User: The target is a lasso peptide biosynthesis PqqD family chaperone from unclassified Kitasatospora, and the binder is a nanobody. Both are numbered straight along the chain shown, not by an antibody scheme.
Target sequence: MTPRVVPHVTLVRESEAAVLLDKKSGKYFRLNRLGADVFELLSAGQSPEEITETLRKRFPAARERIPEDVLRLVEQLRAARIVVDR
Starting binder sequence: QVQLVESGGGLVQAGGSLRLSCAASGIIVRNYFMAWYRQDPGKQRALVARITSFGYINYDDSVKGRFTISRDNAKNTVHLQMNSLKPEDTAVYYCNAKEINSDDQYWGQGTQVTVSS

Folding the sequences together gives this model.
């Protein structure tokens, strides 16, 4: 089962960060830079493992931290019901 | 209205290079997933390269190391630099723009790339 963003949530860009828009409720959710990157890569169809690898290449100075940060962010998105397992 | 206009296709000898361009209007390419697809006769369009809104890039395995997708936000264009071309790269290439986490997408008219041996 791979985490997937629910279809009614989209991303609106703000400089280095993003705001998620829930199109059904009209609610907004603020993401920091890493959260915005994770959301975008989930939307592109990457698994958490693929996202981790992608981010380690992009941000090599943070490569030791990235696996835990990705897992934490996916769990936060799941808790907010933005992400579901499918 | 959204328009994607491809250019830069043509006939080239194997081992040669081409640079495809996609000029966009009606959207801002920085805010979209931009991609190049190819279509062989009688087949579905297949992803060749994609660049996300935040600049993450994916390539089909068959073109890695030979093709480079890039985006020029100031000119609102996307490019595909195609090096070391092979006859197998012969296809119609399409520019694609897709909204983040949406099925909504736009297509160009396509540009023919023909690689002779």
């Amino acid at each position: 089962m791979t985490p997937r963003v629910v279809p009614h949530v989209t991303l609106v860009r703000e400089s280095e960060a993003a705001v998620l828009l829930d199109k059904k409720s009209g609610k907004y959710f603020r993401l920091n830079r890493l959260g915005a990157d994770v959301f975008e890569l989930l939307s592109a169809g990457q698994s958490p493992e693929e996202i981790t690898e992608t981010l380690r290449k992009r941000f090599p100075a943070a490569r030791e931290r990235i696996p835990e940060d990705v897992l934490r962010l996916v769990e936060q998105l799941r808790a907010a019901r933005i992400v579901v397992d499918r | 209205q959204v328009q994607l206009v491809e250019s830069g296709g043509g006939l080239v000898q194997a081992g040669g290079s081409l640079r495809l361009s996609c000029a966009a209007s009606g959207i801002i390419v920085r805010n979209y997933f931009m991609a190049w697809y190819r279509q062989d006769p009688g087949k579905q369009r297949a992803l060749v390269a994609r660049i996300t809104s935040f600049g993450y890039i994916n390539y089909d395995d068959s073109v890695k190391g030979r093709f480079t997708i890039s985006r020029d936000n100031a000119k609102n264009t996307v490019h595909l630099q195609m090096n070391s071309l092979k006859p197998e790269d012969t296809a119609v290439y399409y520019c694609n723009a897709k909204e983040i986490n949406s099925d909504d997408q736009y297509w160009g008219q396509g540009t023919q790339v023909t690689v002779s041996s």
Every structure here, and every gain, loss or null result, is a computer estimate and not a laboratory measurement. Round one: does serine 53 to isoleucine turn this nanobody into a better or a worse binder?

Advisor: A better binder, by prediction, so this swap is carried forward. Residue 53 sits in CDR2, the second binding loop. Ser53 hydrogen-bonds to the target's Arg13 through its side chain, and its backbone bonds to Arg13 and Glu40. Ile53 keeps the backbone bonds, gives up the side-chain one, and lies against the target's Leu11 and Arg13. The likely reason is that a greasy side chain suits Leu11 better than a small polar one. Nearby, the binder's Glu99 also gains a salt bridge with the target's Lys23.

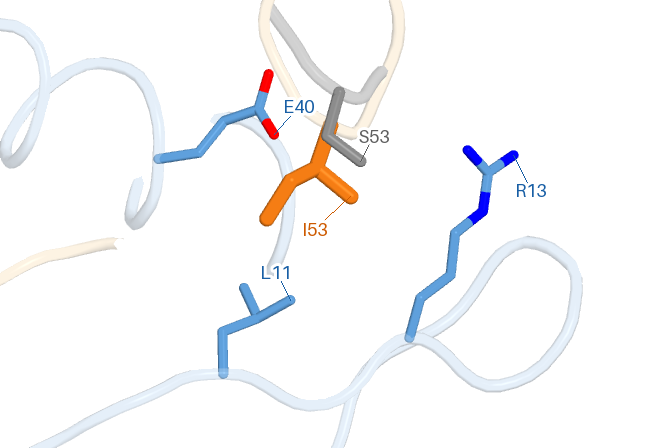
Serine 53 to isoleucine, with the old side chain in gray, the new one in orange, and the target's Leu11, Arg13 and Glu40 in blue. The close-ups each come from a single predicted structure, whose polar contacts are dashed; a bond that most other predictions lack is treated as absent in the text.

User: Now two swaps at once on that new incumbent: threonine 52 to lysine and asparagine 101 to lysine. Is the pair a gain-of-affinity change?

Advisor: No, the pair is predicted to reduce affinity greatly, and the incumbent stands. Thr52, in CDR2, hydrogen-bonds to the target's Glu40. Asn101, in CDR3, touches the target's Val5 and Pro7, and its side chain hydrogen-bonds to Ser43 and to the backbone of Val9. With both lysines in place, the model settles on no clear binding arrangement, so there are no new contacts to read. Perhaps long, charged chains fit poorly where compact, neutral ones sat, but the round can't say which lysine does the harm.

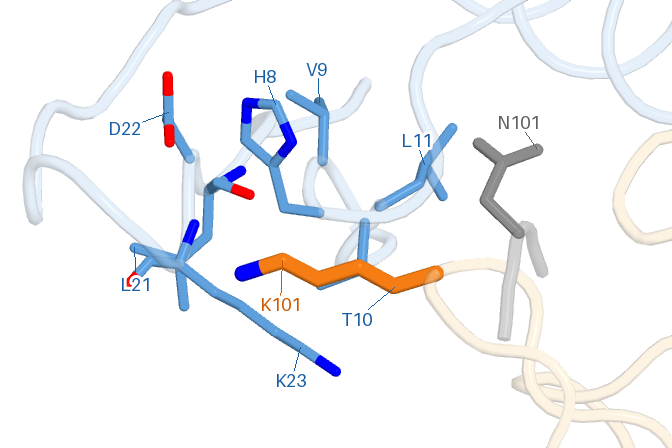
Asparagine 101 to lysine, laid onto the earlier design's pose, near the target's His8, Val9, Thr10 and Lys23.

User: For my report, a short answer: what is the expected effect of arginine 50 to isoleucine together with tyrosine 56 to phenylalanine?

Advisor: Expected to diminish binding, and by a wide margin, so neither swap is kept. Both residues are in CDR2. Arg50 only grazes the target's Ala44. Tyr56 does far more: it hydrogen-bonds to the target's Asp37 and rests against Asp37, Leu41, Thr54 and Arg58. Phenylalanine keeps the ring but lacks the hydroxyl, so losing the bond to Asp37 may be part of the cost. The swaps were made together, though, and the model gives no dependable pose for the pair.

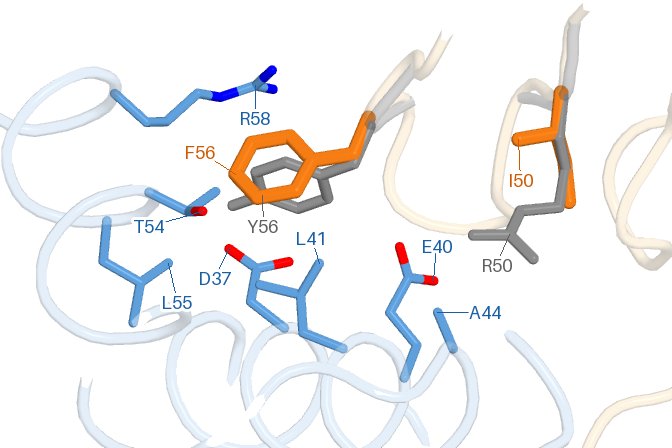
Tyrosine 56 to phenylalanine and arginine 50 to isoleucine, laid onto the earlier design's pose, with the target's Asp37, Leu41, Ala44 and Arg58.

User: Does isoleucine 100 to tryptophan disrupt the binder's association with the target?

Advisor: Yes, association is predicted to be badly disrupted, and the incumbent is unchanged. Ile100 lies in CDR3, in contact with five target residues: Thr10, Leu11, Phe39, Glu40 and Ser43. Tryptophan is also largely hydrophobic, so greasiness alone doesn't account for the drop. Size is the likelier problem, since a much larger side chain may not fit among so many neighbors. This swap was made alone, so the predicted loss belongs to it.

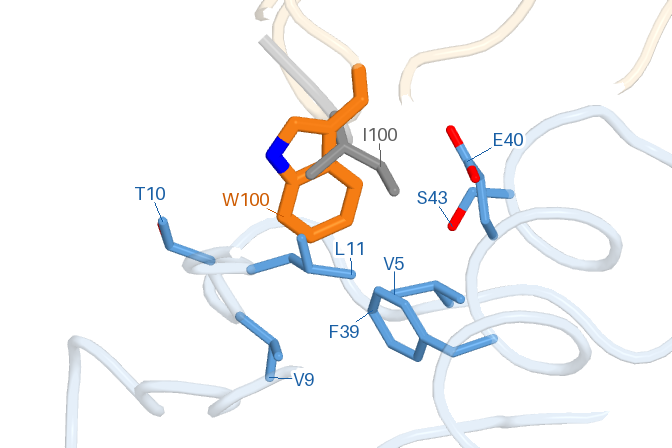
Isoleucine 100 to tryptophan, beside the target's Thr10, Leu11, Phe39, Glu40 and Ser43.

User: Evaluate isoleucine 53 to histidine combined with isoleucine 100 to lysine.

Advisor: Affinity is predicted to fall sharply, and both swaps are dropped. Ile53 lies against the target's Leu11 and Arg13, while Ile100 touches Leu11 and Phe39 among others. The pair replaces two greasy side chains with a polar one and a charged one, which probably suits those hydrophobic neighbors badly. The modelled complex has no well-defined placement, and the blame can't be divided between the two.

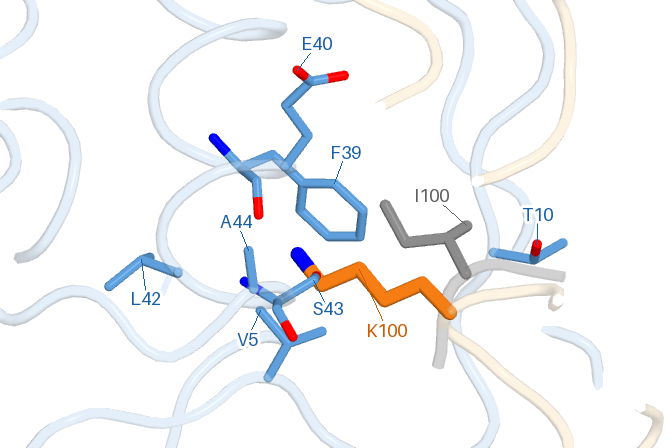
Isoleucine 100 to lysine, laid onto the earlier design's pose, near the target's Thr10, Phe39, Glu40 and Ser43.

User: Suppose isoleucine 53 went back to serine while phenylalanine 54 became leucine. What would happen to binding?

Advisor: It would probably weaken a great deal, so the incumbent keeps both residues. Phe54, also in CDR2, touches the target's Leu11, Arg13, Arg33, Ala36 and Glu40, and its backbone hydrogen-bonds to Glu40. The model finds no convincing pose for the double variant. Serine 53 with Phe54 intact is simply the starting design, which trails this incumbent by less than this variant does. That suggests leucine 54 adds to the loss, perhaps because it lacks the broad aromatic ring.

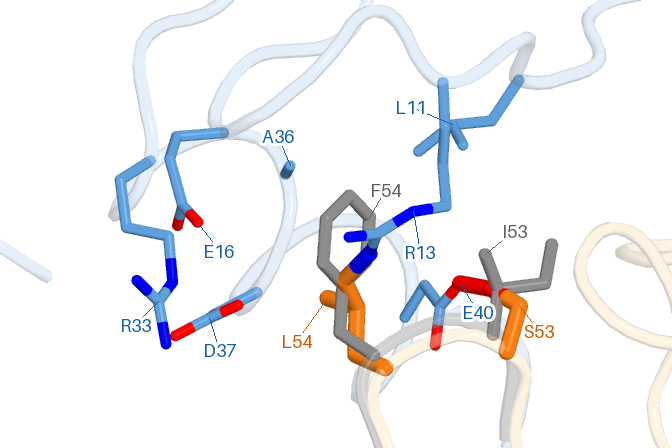
Phenylalanine 54 to leucine and isoleucine 53 to serine, with the target's Leu11, Arg13, Arg33, Ala36 and Glu40.

User: Next, phenylalanine 33 to histidine. A better binder or a worse one?

Advisor: A much worse one, by prediction, and the swap is not adopted. Phe33 is in CDR1, the first binding loop, where it rests against the target's Glu40 and Ala44. Histidine is also aromatic, but it is smaller and more polar, so it probably covers Ala44 less well. No reliable pose emerges for His33, so its actual contacts remain unknown.

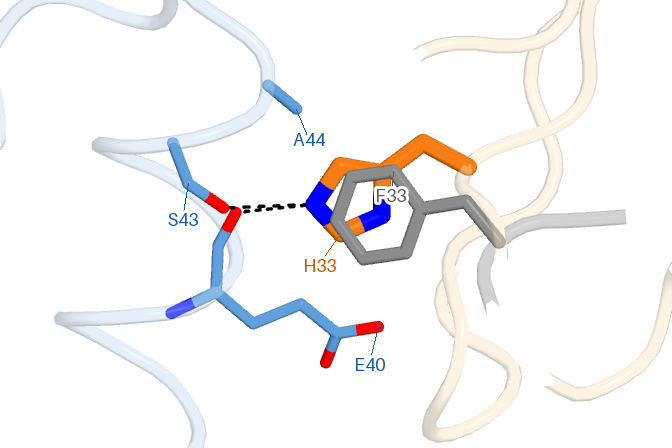
Phenylalanine 33 to histidine, facing the target's Glu40, Ser43 and Ala44.

User: At the same position, is phenylalanine 33 to tryptophan, paired with isoleucine 57 to alanine, a gain-of-affinity change?

Advisor: Yes, affinity is predicted to improve, and both swaps join the incumbent. Trp33 keeps the contacts with the target's Glu40 and Ala44, adds Ser43, and gains a hydrogen bond to Glu40. Tryptophan offers both a wider aromatic surface and a polar group, which plausibly helps here. Residue 57, in CDR2, has no steady contact with the target before or after. Elsewhere, the binder's Asn31 side chain now hydrogen-bonds to the backbone of the target's Arg13. The swaps came together, so tryptophan's share is likely but unproven.

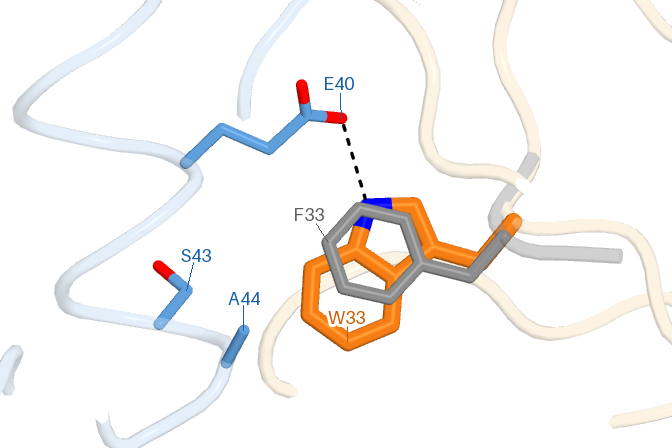
Phenylalanine 33 to tryptophan, with the target's Glu40, Ser43 and Ala44.

User: What is the expected effect of isoleucine 53 to lysine with tyrosine 56 to histidine?

Advisor: Expected to diminish binding severely, so the incumbent holds. Ile53 is still against the target's Leu11 and Arg13, and Tyr56 still hydrogen-bonds to Asp37, now with Arg58 as a second partner. Lysine 53 would bring a positive charge toward the positively charged Arg13, a plausible source of repulsion. Histidine 56 may contribute as well, and without a trustworthy pose the two effects can't be separated.

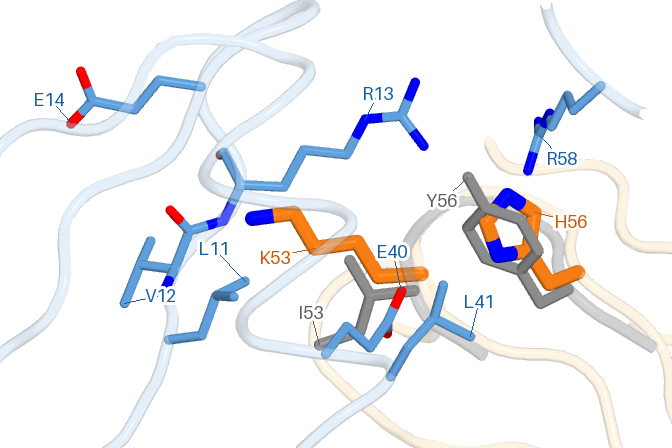
Tyrosine 56 to histidine and isoleucine 53 to lysine, laid onto the earlier design's pose, near the target's Leu11, Arg13, Glu40 and Arg58.

User: Does arginine 30 to serine disrupt the association?

Advisor: Yes, the prediction is a large disruption, and Arg30 stays. Arg30, in CDR1, lies along the target's Arg13. One might expect two like charges to be better apart, yet removing one doesn't help. Serine is much shorter and hardly reaches Arg13, so lost contact is the probable cost. The binder's Arg71 also comes near Arg13, which puts a like charge there again. These changes look small beside so large a predicted drop, and the contacts don't fully explain it.

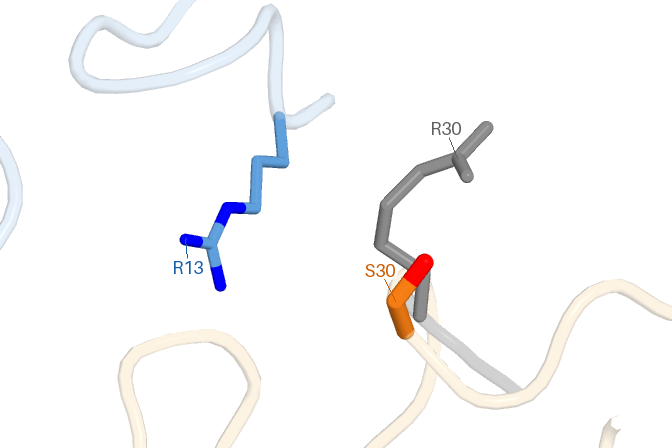
Arginine 30 to serine, beside the target's Arg13.

User: Evaluate threonine 52 to methionine together with glutamate 99 to leucine.

Advisor: Affinity is predicted to increase, and both swaps are carried forward. Thr52 gives up its hydrogen bond to the target's Glu40, but Met52 still touches Glu40 and now reaches Ala44. In CDR3, Glu99 loses its salt bridge with Lys23, and Leu99 makes only slight contact with Thr10 and Lys23. So the pair comes out ahead despite losing polar links. Methionine's longer, greasier chain against Ala44 may be the reason, though the round doesn't isolate it from leucine 99.

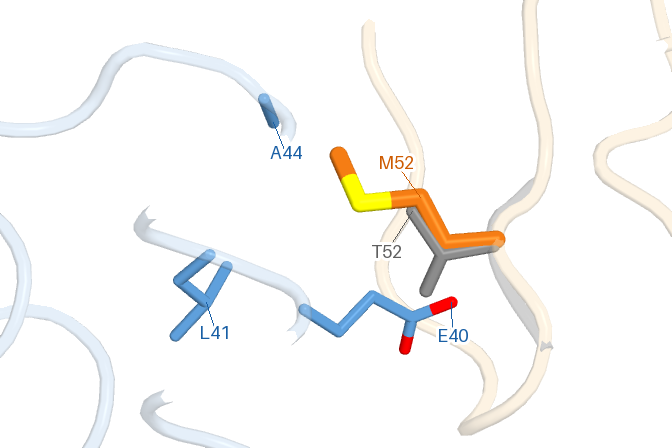
Threonine 52 to methionine, with the target's Glu40, Leu41 and Ala44.

User: Suppose methionine 52 returned to threonine and isoleucine 100 became valine. What then?

Advisor: Binding would probably weaken, plainly but less drastically than in the heavy losses so far, and the incumbent remains. Thr52 recovers its hydrogen bond to the target's Glu40 but loses Ala44. Val100 keeps Leu11 and Phe39, no longer rests against Thr10, Glu40 or Ser43, and gains a backbone hydrogen bond to Thr10. The binder's Ile53 and Phe54 both lose touch with Leu11. Valine is slightly smaller than isoleucine, so it may fill the site less completely, but either swap could be responsible.

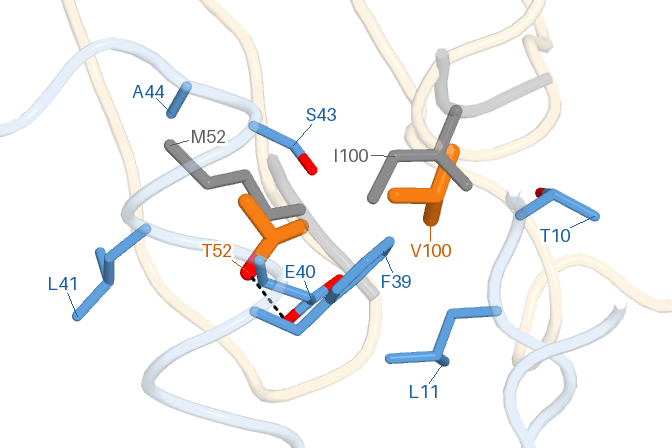
Isoleucine 100 to valine and methionine 52 to threonine, near the target's Thr10, Leu11, Phe39, Glu40 and Ala44.

User: And arginine 30 to serine with methionine 52 to threonine: better or worse?

Advisor: Far worse, by prediction, so both residues stay as they are. Arg30 still lies along the target's Arg13, and Met52 touches Glu40 and Ala44. Both replacements are shorter, which probably costs contact at each place. Serine 30 also did badly alone, on an earlier incumbent, so it is a fair suspect. With no clear pose for the pair, threonine's share is unknown.

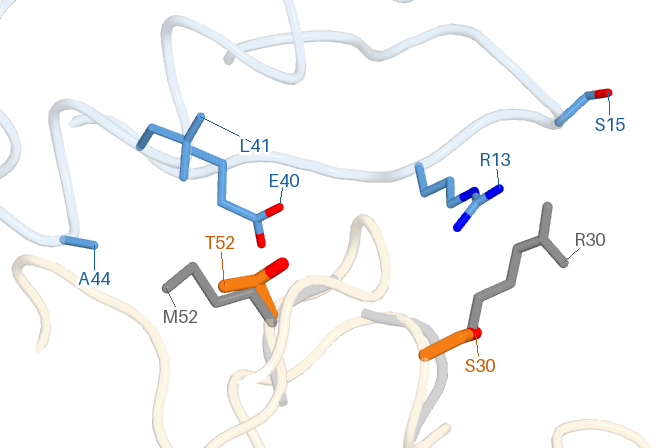
Methionine 52 to threonine and arginine 30 to serine, laid onto the earlier design's pose, with the target's Arg13, Glu40 and Ala44.

User: Is tryptophan 33 to tyrosine, with serine 102 to proline, a gain?

Advisor: No, it is predicted to reduce affinity strongly, and the incumbent keeps Trp33 and Ser102. Trp33 hydrogen-bonds to the target's Glu40 and touches Ser43 and Ala44. Tyrosine is aromatic and can hydrogen-bond too, but its smaller ring may cover less of that patch. Ser102, in CDR3, only brushes the target's Pro7 and Lys23, though proline could stiffen the loop. The model offers no firm pose to decide between these.

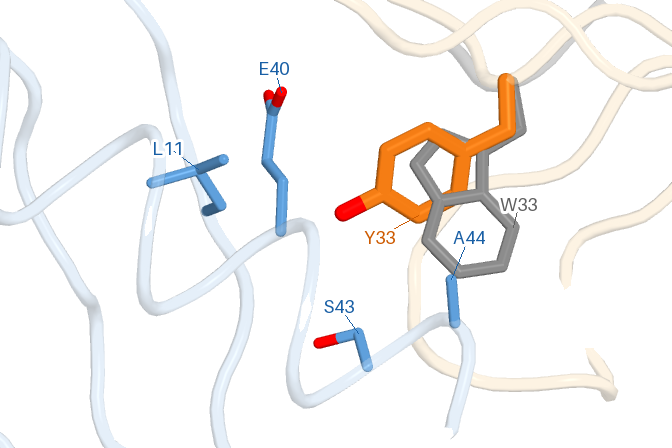
Tryptophan 33 to tyrosine, near the target's Leu11, Glu40, Ser43 and Ala44.

User: What is the expected effect of asparagine 101 to phenylalanine?

Advisor: Expected to diminish binding greatly, so Asn101 stays. Its side chain hydrogen-bonds to the target's Ser43 and to the backbone of Val9, while also touching Val5 and Pro7. Phenylalanine can't replace those side-chain hydrogen bonds and is much bulkier, which probably explains the loss. It was the only swap, so the predicted harm is its own, even though its pose is unclear.

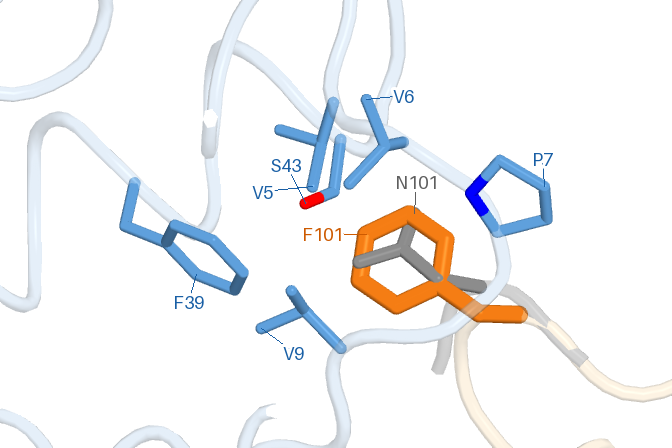
Asparagine 101 to phenylalanine, beside the target's Val5, Pro7, Val9 and Ser43.

User: Does aspartate 103 to proline disrupt association?

Advisor: No, association is predicted to be essentially unaffected, and the incumbent stays as it was. Asp103 is in CDR3 but has no steady contact with the target, and neither does Pro103. That fits the flat result: nothing at the interface depends directly on this side chain.

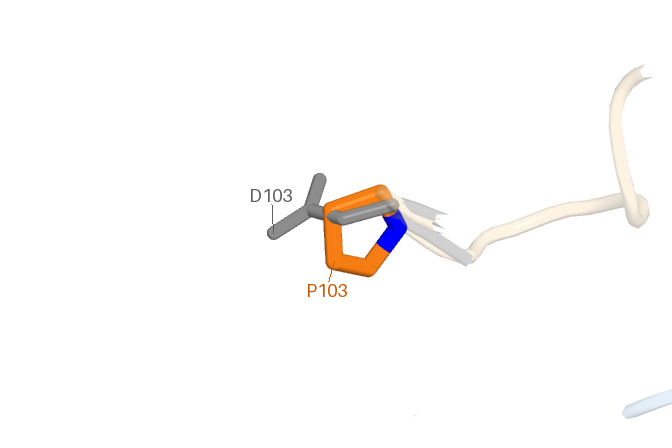
Aspartate 103 to proline, with no target residue close enough to be drawn.

User: Which design is the overall best, then, and what does this target want from a binder?

Advisor: The best is the incumbent carrying isoleucine 53, tryptophan 33, alanine 57, methionine 52 and leucine 99, predicted to bind far better than the start.
Final binder sequence: QVQLVESGGGLVQAGGSLRLSCAASGIIVRNYWMAWYRQDPGKQRALVARIMIFGYANYDDSVKGRFTISRDNAKNTVHLQMNSLKPEDTAVYYCNAKLINSDDQYWGQGTQVTVSS

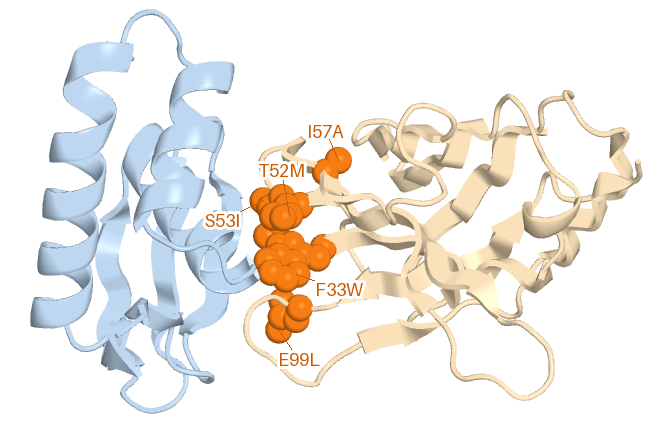
The whole final complex, with the target in pale blue, the binder in pale orange, and the side chains that differ from the start as orange spheres.

The predictions favor greasy side chains of the right size around the target's Leu11, Phe39 and Ala44. At 100, isoleucine is preferred: tryptophan fails alone, and lysine and valine fail in pairs. At 53, isoleucine beats serine directly, while histidine and lysine appear only in losing pairs. Position 54 seems to want phenylalanine, and 52 leans toward methionine, though those swaps were never tested alone.

Aromatic residues that also hydrogen-bond suit two places. Tryptophan 33 meets Glu40, Ser43 and Ala44; histidine there fails alone, and tyrosine fails in a pair. Tyrosine 56 meets Asp37, and both of its replacements lose, though always with a partner swap.

Asparagine 101 appears to be needed for its side-chain hydrogen bonds, and arginine 30 for its reach along Arg13. What the predictions advise against is polar or charged side chains in place of the isoleucines, extra bulk at 100 or 101, and shortening residue 30. Position 103, away from the interface, tolerates proline.